Side-chain replacements in an antibody Fv against a cytoplasmic protein

The starting design was an antibody Fv that sat across helices and loops of its target, a cytoplasmic protein or possibly one domain of it. All structures here were computed, and every statement about binding is a prediction from a modeled interface rather than a measurement.

Target: MAYATKQQLLDEINKTAKLFIDEFIVLSESQKDSLVEGVDRTPAQMIAYQLGWLNLVKSWDDDELAGKTPELPASGYKWNQLGNLYQQFYKTYQYLSLQALIQAFNQQITIWNDWIQSLNEDTLFIKDSRNWTKPYPESWTVARFIHINSVAPFKSFRAKIRKWKKLNASV

Starting design: VH: QVQLVQSGAEVKKPGASVKVSCKASGYTLTSYTIHWVRQAPGQGLEWMGWIRFDSGSTNYAQKVQGRVTMTADTSTSTAYMDLRSLRSDDTAVYYCARMDDDYDDHVWGQGTTVTVSS VL: DIVMTQTPLSLSVTPGQPASISCKSSQSEPVEKFWELFYWYLQKPGQPPQLLIYEVSDRASGVPDRFSGSGSGTDFTLKISRVEAEDVGIYYCMQGLIATLTFGQGTKVEIK

Modelled complex:
Amino acid sequence: MAYATKQQLLDEINKTAKLFIDEFIVLSESQKDSLVEGVDRTPAQMIAYQLGWLNLVKSWDDDELAGKTPELPASGYKWNQLGNLYQQFYKTYQYLSLQALIQAFNQQITIWNDWIQSLNEDTLFIKDSRNWTKPYPESWTVARFIHINSVAPFKSFRAKIRKWKKLNASV
Amino acid sequence: QVQLVQSGAEVKKPGASVKVSCKASGYTLTSYTIHWVRQAPGQGLEWMGWIRFDSGSTNYAQKVQGRVTMTADTSTSTAYMDLRSLRSDDTAVYYCARMDDDYDDHVWGQGTTVTVSS
Amino acid sequence: DIVMTQTPLSLSVTPGQPASISCKSSQSEPVEKFWELFYWYLQKPGQPPQLLIYEVSDRASGVPDRFSGSGSGTDFTLKISRVEAEDVGIYYCMQGLIATLTFGQGTKVEIK
């Protein structure tokens, strides 16, 4: 496991979240919806993707704690329909300004961190502590789902927005 | 320490079947998945499928669908891979593996050589 | 089904020199969530595969820091900063999905 403690996980989330979202500060509002050849998403869609997944993963736990069985990945979507799900994410946030998107992301990171802080170490790091983790072949820990839906894509999408900026400047 | 120990080498004729065993030790078996991967002589690795110990749920690679059955016996901590209607191109080393990214600890069995010849 | 394409398929390296292996996935991010389930294995002669890199860039326990992984989306790279004699073998990339795994065809690394 990459993390020995809850605090190590939270520290990495906050570091990678800041590195990701800070890449957007220099962009203009007119750039947020621009697609460049070689990058599969606009800057706005990159933020919307993160917001969509952060909300969904937390909702799986909210539903389970409320005595419900969450539908994965989302109600009305199957794992072979992720393209359709992502279009819904983009639609949800399509009218926000770039500054509103950045603010929404930072607010969601606060909600994400508060959720993680509310979980004890056993819930985070022991397999099968939650039923919503069990559909996967390896029965991942909650901490693994948190990592792969925050730290990991914050790093990979930071690379994506930096590529976007490089290619956009060369046009 | 996690360990996977496989059954010994097998020589079979075309049309026969083979059952390879994979005995696991060193952790709780009910919360993990055993993968089966084979490697023909001089060839790359080919994923065959997985079995989850706790439920007996399986998923098989399309190329072996219909010819393979994977099972698990929790009382003996042993997974099995049964390949039927053997052909000469099923000659390979068959591995079982446990892949657990939470611990960065991927463990492979020693391999079982299956030779199919007429 | 995903296809993982490795290049080169064979590599002959002078000891102490760097090596680089590329792996390209046919699967794009828009249709797969867990593309970060990406691994590099080394199979030394006569041995089962051993894990080198998981999650694109994280070294497995006991793997020397001369091995590094990088990439995103469909393009991934393994680099060896200084090849040593013990690094000889066949290198495989592997991508995990929700229900399946797929290996690249392998890259044989030899010492000149």

Heavy- and light-chain residues carry the prefixes H: and L:, while target residues have none. Numbering runs sequentially along each chain.

The heavy chain made largely polar contacts, with salt bridges from H:Arg52 to Asp128, H:Asp100 to Lys127 and H:Asp101 to Arg144. The light chain's first binding loop, CDR-L1, met a more aromatic surface, where L:Lys33 lay against Trp53 and Trp79, and L:Phe34 against Tyr136, Trp140 and Ile148. Each variant was made from, and compared with, the best design so far, called the template.

L:Lys33Val was computed to be unfavorable. Besides lying against Trp53 and Trp79, the lysine had hydrogen-bonded to Asn149. Valine kept Trp53 and bonded to Tyr49 through its own backbone, but gave up Trp79 and Asn149, and a salt bridge from L:Glu29 to Lys160 also disappeared. Lysine offers a long hydrocarbon stem with a polar tip, and valine was probably too short to stand in for it.

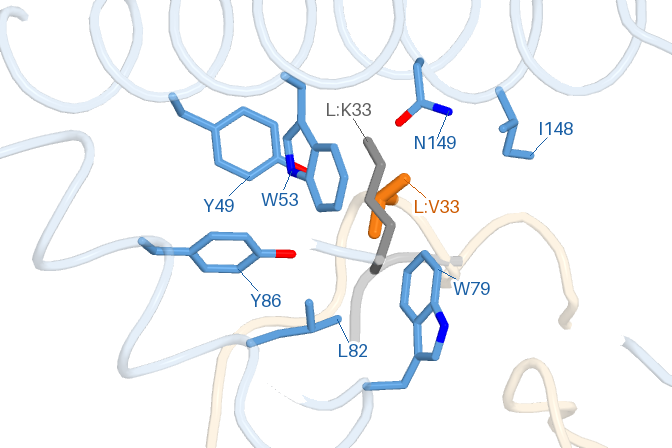
L:Lys33Val near Trp53, Trp79 and Asn149, with the old side chain in gray, the new one in orange and target residues in blue. Throughout, dashed lines are the polar contacts of just the one model drawn; the description keeps to bonds found in a majority of the models.

With L:Phe34Tyr + L:Ile98Leu, computed binding went down. The new tyrosine left the patch of Tyr136, Trp140 and Ile148 to touch Leu82 and hydrogen-bond to the Trp79 backbone. In CDR-L3, leucine retained isoleucine's contact with Trp79 but not with Tyr136. The added hydroxyl may have suited the hydrophobic patch poorly, although this pair alone could not show which replacement was responsible.

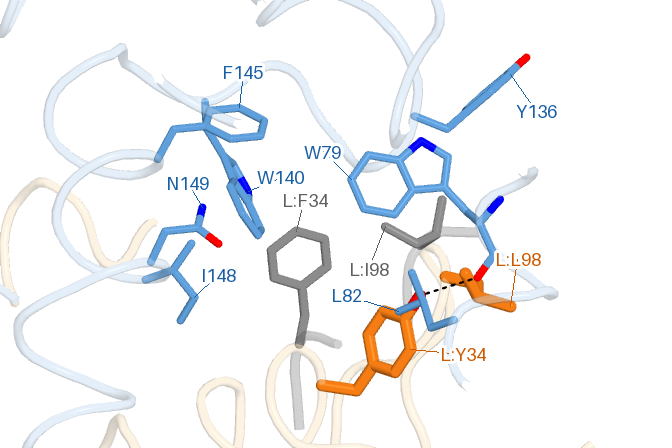
L:Phe34Tyr + L:Ile98Leu among Trp79, Leu82, Tyr136, Trp140 and Ile148.

L:Val31Tyr left predicted binding essentially unchanged. Valine had only grazed Leu82, and tyrosine merely brushed Asn80 and Leu82, so the larger ring apparently found little surface to bury. Nearby, L:Glu32 gained a salt bridge to Arg41 while L:Glu29 lost its bridge to Lys160. The starting design remained the template.

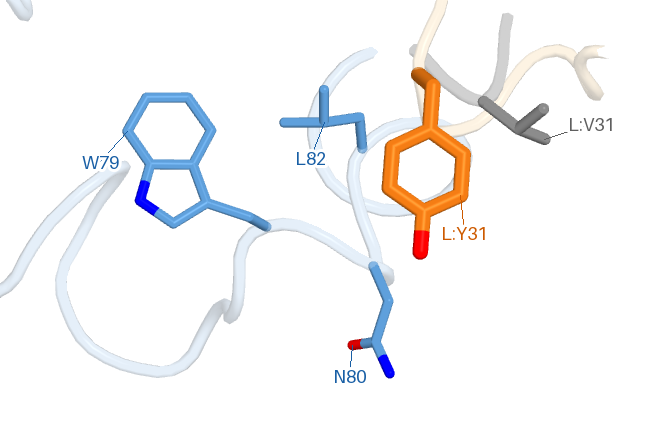
L:Val31Tyr beside Trp79, Asn80 and Leu82.

L:Glu29Leu + L:Lys33Ser was expected to reduce affinity greatly. In the template, the glutamate had paired with Arg41 and Lys160, despite lying near the like-charged Asp40. The variant could not be placed reliably on the target, so its contacts were unknown. Removing those salt bridges together with the lysine's reach to the tryptophans plausibly left CDR-L1 too little to hold.

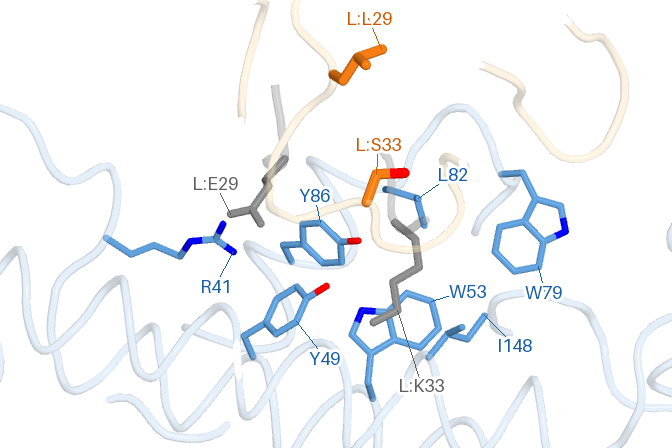
L:Glu29Leu + L:Lys33Ser with Arg41, Trp53 and Trp79.

Predicted binding was reduced by L:Ile98Val. Isoleucine had rested against Trp79 and Tyr136, whereas valine only skimmed Tyr136 and Pro137. Valine keeps the same branching but is a carbon smaller, which suggested that this position needed enough length to reach the aromatic surface.

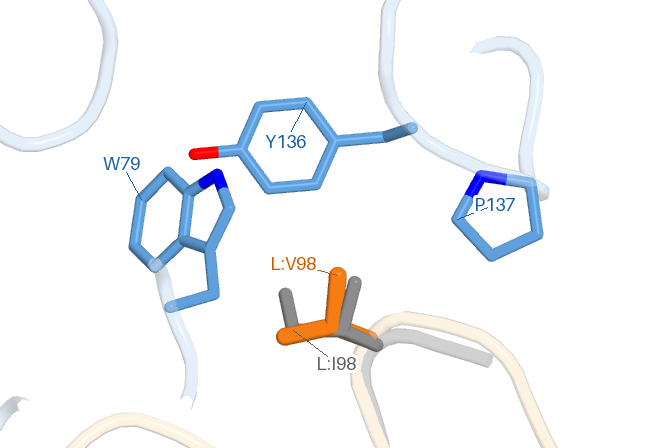
L:Ile98Val next to Trp79, Tyr136 and Pro137.

H:Arg98Leu + L:Glu32Tyr was computed to be favorable and became the template. The arginine, at the base of CDR-H3, had held a positive charge close to Lys127, while the neutral leucine made no lasting target contact. The glutamate had been at the fringe of Leu82 and Tyr86, and the tyrosine hydrogen-bonded to Tyr86 through its own backbone. H:Asp102 also settled against Lys127, though some polar contacts elsewhere were lost. Relief of charge repulsion was a reasonable explanation, but neither replacement was tested alone.

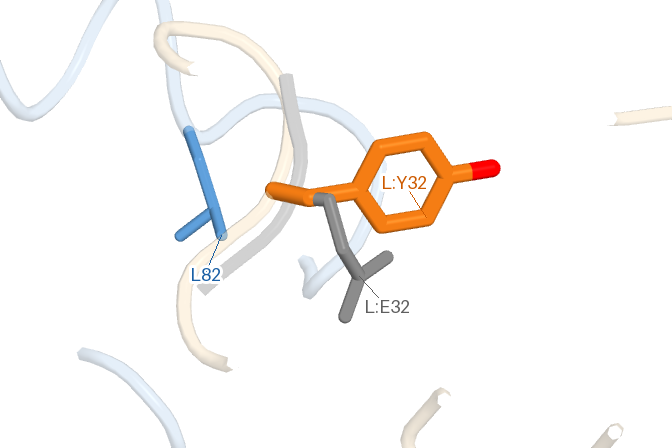
L:Glu32Tyr alongside Leu82.

After H:Asp104Tyr, computed binding stayed about level. The aspartate had made only glancing contact with Ala2, and tyrosine found no stable partner, so this CDR-H3 position seemed peripheral. H:Arg52 lost its hydrogen bond to Ser139 without evident cost. The replacement was not kept.

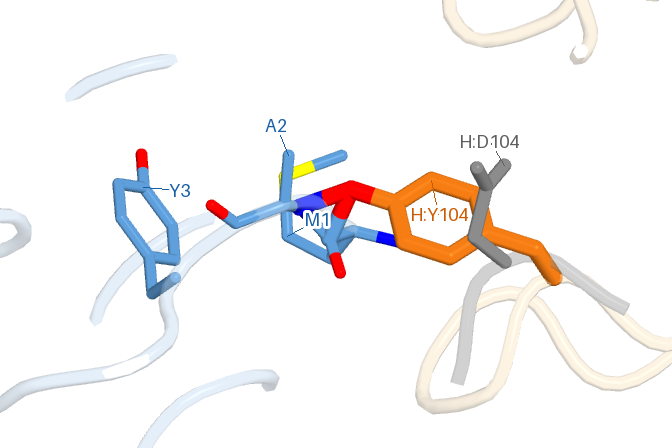
H:Asp104Tyr near Met1, Ala2 and Tyr3.

L:Glu36Asn made no appreciable difference to predicted binding and was set aside. Both side chains leaned on Ile148, and L:Glu29 picked up a contact with Phe157. The negative charge therefore appeared dispensable, at least when a small polar residue preserved the packing.

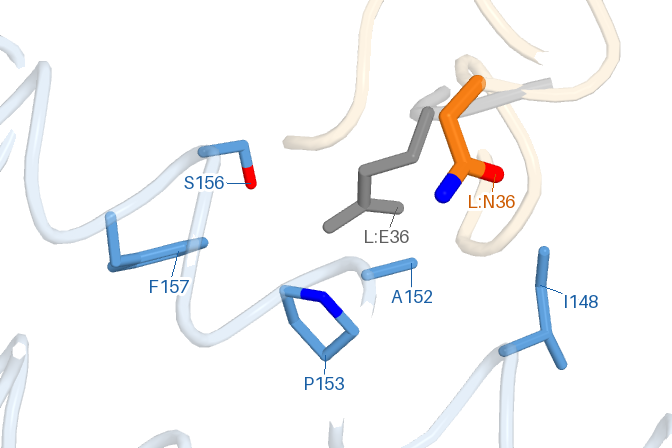
L:Glu36Asn with Ile148, Ala152, Pro153 and Ser156.

Computed binding went down sharply with H:Tyr103Gly. The tyrosine had packed against Lys127, and glycine had no side chain to take its place. The neighboring H:Asp102 also lost its contact with Lys127 and its hydrogen bonds to Thr141. The ring probably both covered the lysine and braced CDR-H3, a loop that glycine would make more flexible.

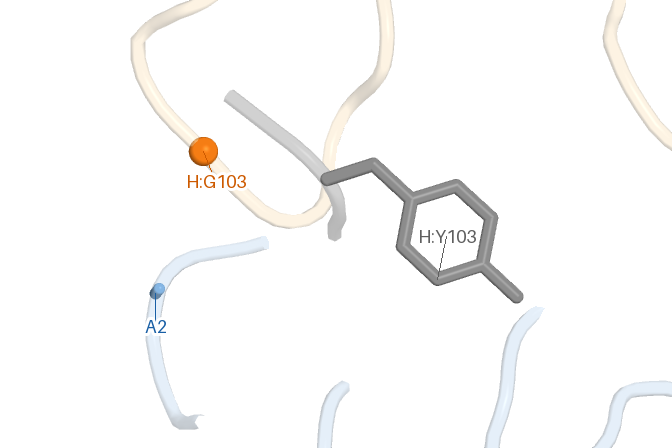
H:Tyr103Gly with Ala2, the old binder overlaid on the new pose.

H:Asp100Arg was expected to reduce affinity. The aspartate's salt bridge to Lys127 vanished, and arginine managed only a faint contact with Glu138. H:Asp102 slipped from Lys127 and the Thr141 backbone, and H:Arg52 lost its bond to Ser139. The result fit the idea that the surface around Lys127 prefers an acidic partner to another positive charge.

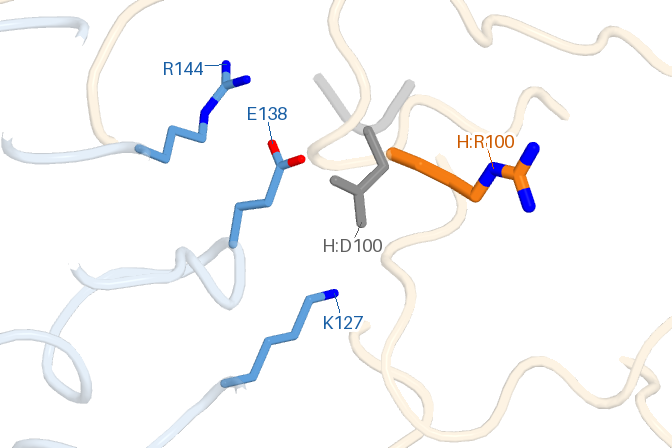
H:Asp100Arg among Lys127, Glu138 and Arg144.

With L:Ile98Leu alone, predicted binding was improved, and this variant became the template. Isoleucine and leucine both lay against Trp79, so the contacts did not explain the gain. Leucine branches farther from the backbone and may have fitted the ring better. The result also pointed to L:Phe34Tyr as the likely liability in the earlier pair, although the template had changed since then.

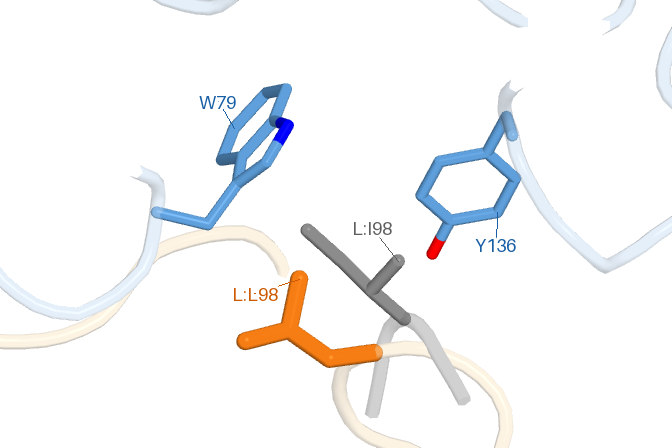
L:Ile98Leu beside Trp79 and Tyr136.

L:Ser28Pro was computed to be roughly neutral and was not carried forward. Neither residue engaged the target consistently. Proline restricts the backbone, but this part of CDR-L1 seemed to accept the restriction without benefiting from it.

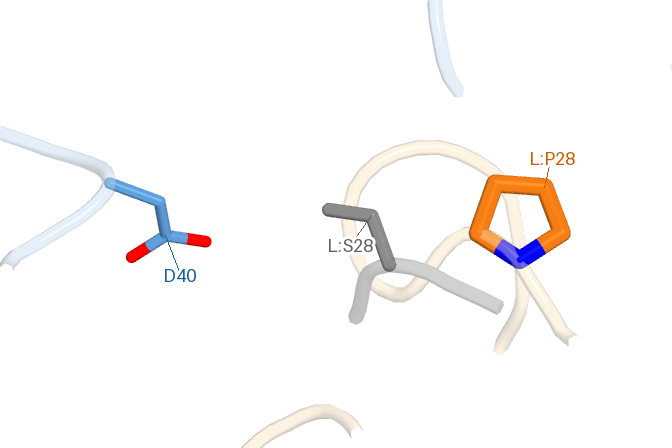
L:Ser28Pro shown with Asp40.

H:Tyr103Phe + L:Glu36His was computed to be strongly unfavorable. In this template, the tyrosine had hydrogen-bonded to the Phe125 backbone as well as covering Lys127. Phenylalanine did neither, and H:Asp102 again lost its hold on Lys127 and Thr141. Histidine preserved the glutamate's contacts with Ala152, Pro153 and Ser156 and added Ile148. The resemblance to the glycine variant suggested that the tyrosine hydroxyl helped anchor CDR-H3, though a cost from histidine could not be excluded.

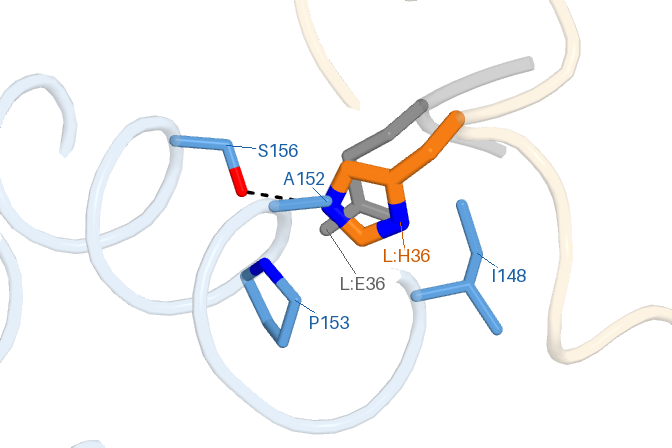
L:Glu36His among Ile148, Ala152, Pro153 and Ser156.

For H:Arg52Lys + H:Met99Glu, predicted binding was greatly reduced, and the Fv adopted a different pose. The arginine in CDR-H2 had engaged Asp128 and Ser139, whereas lysine paired with Glu12, close to the like-charged Lys15. The methionine had lacked a regular target partner, and glutamate paired with Lys155. These new salt bridges evidently did not make up for the original arrangement. Lysine cannot reproduce arginine's broad hydrogen-bonding group, but either replacement could have caused the move.

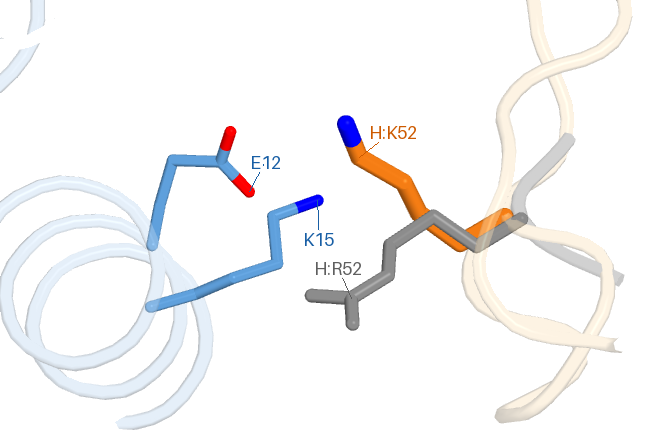
H:Arg52Lys with Glu12 and Lys15, the old binder overlaid on the new pose.

L:Pro30Leu + L:Val31Glu was expected to enhance affinity and was adopted as the template. Leucine rested against Asp40, as proline had. Where valine had scarcely reached Leu82, glutamate hydrogen-bonded to the Gly83 backbone, and L:Lys33 regained contact with Trp79. A carboxylate can accept a bond from an exposed backbone amide, which might explain the contrast with the earlier tyrosine there. Removing proline could also have let the loop settle, so the credit belonged to the pair.

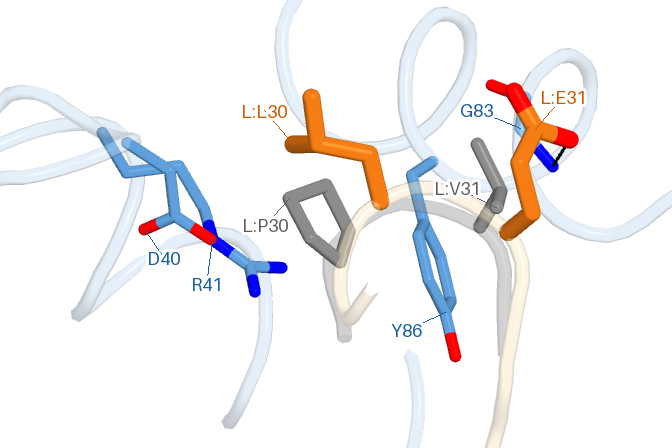
L:Pro30Leu + L:Val31Glu near Asp40, Arg41, Gly83 and Tyr86.

H:Met99Glu by itself sent computed binding far down. The methionine had no persistent target contact, and the variant yielded no dependable pose, so contacts offered no explanation. One possibility was that methionine supported CDR-H3 from within the antibody, where a charge would be poorly tolerated. This replacement might thus have been enough to account for the earlier loss alongside H:Arg52Lys.

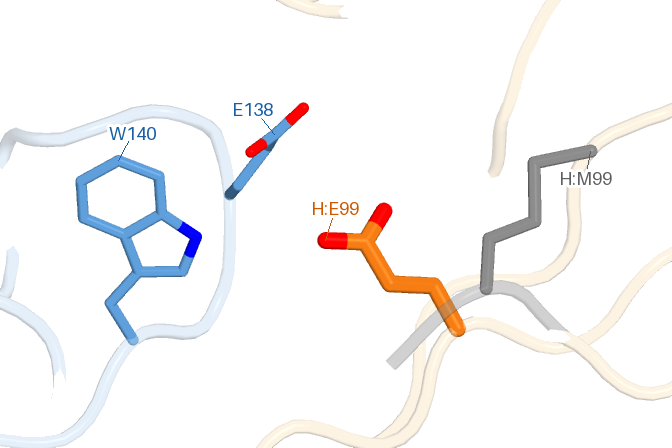
H:Met99Glu with Glu138 and Trp140, the variant overlaid on the earlier design's pose.

With L:Trp35Ser + L:Glu55His, predicted binding was severely reduced. The tryptophan had lain against Ser156, and the glutamate in CDR-L2 had packed against and hydrogen-bonded to His147. Neither new residue kept hold of the target. The pose shifted, and H:Asp100 lost its salt bridge to Lys127, although L:Leu98 gained Trp140. Aromatic bulk, the acidic partner for His147, or both probably helped seat the whole Fv.

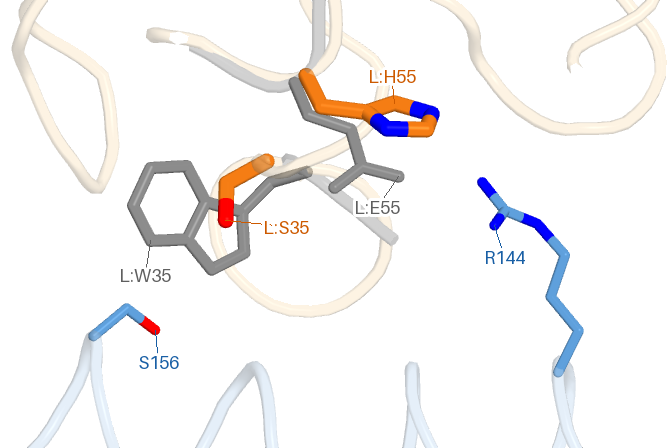
L:Trp35Ser + L:Glu55His with Arg144 and Ser156, the old binder overlaid on the new pose.

The best design overall carried H:Arg98Leu + L:Pro30Leu + L:Val31Glu + L:Glu32Tyr + L:Ile98Leu. Its predicted binding was greatly improved over the start, and its interface was modeled with confidence.

Final design: VH: QVQLVQSGAEVKKPGASVKVSCKASGYTLTSYTIHWVRQAPGQGLEWMGWIRFDSGSTNYAQKVQGRVTMTADTSTSTAYMDLRSLRSDDTAVYYCALMDDDYDDHVWGQGTTVTVSS VL: DIVMTQTPLSLSVTPGQPASISCKSSQSELEYKFWELFYWYLQKPGQPPQLLIYEVSDRASGVPDRFSGSGSGTDFTLKISRVEAEDVGIYYCMQGLLATLTFGQGTKVEIK

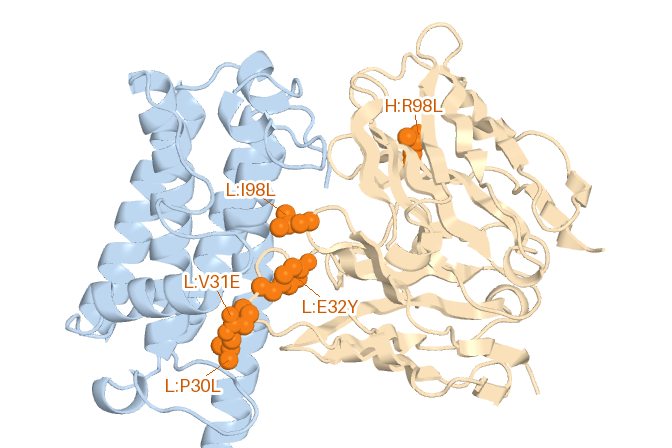
The whole final complex, with the target in pale blue, the binder in pale orange and the side chains that differ from the start as orange spheres.

On the heavy chain, the predictions favored acidic and hydrogen-bonding groups around Lys127: H:Asp100 for the salt bridge, H:Asp102 to reach Thr141, and H:Tyr103 with both ring and hydroxyl. They favored keeping H:Met99, despite its lack of target contact, and the best design retained H:Arg52 opposite Asp128. On the light chain, they favored side chains able to cover the aromatic surface, namely the long L:Lys33, the nonpolar L:Phe34, and L:Leu98 ahead of isoleucine or valine. Support for keeping L:Phe34, L:Trp35 and L:Glu55 came from paired replacements, as did support for the neutral H:Leu98 and for L:Leu30, L:Glu31 and L:Tyr32 along Asp40, Gly83 and Tyr86.

The predictions argued against placing positive charge near Lys127, shortening the side chains that reached Trp79, replacing H:Tyr103, or introducing an acid at H:Met99. Extra aromatic bulk that found no partner, as in L:Val31Tyr and H:Asp104Tyr, brought no computed gain.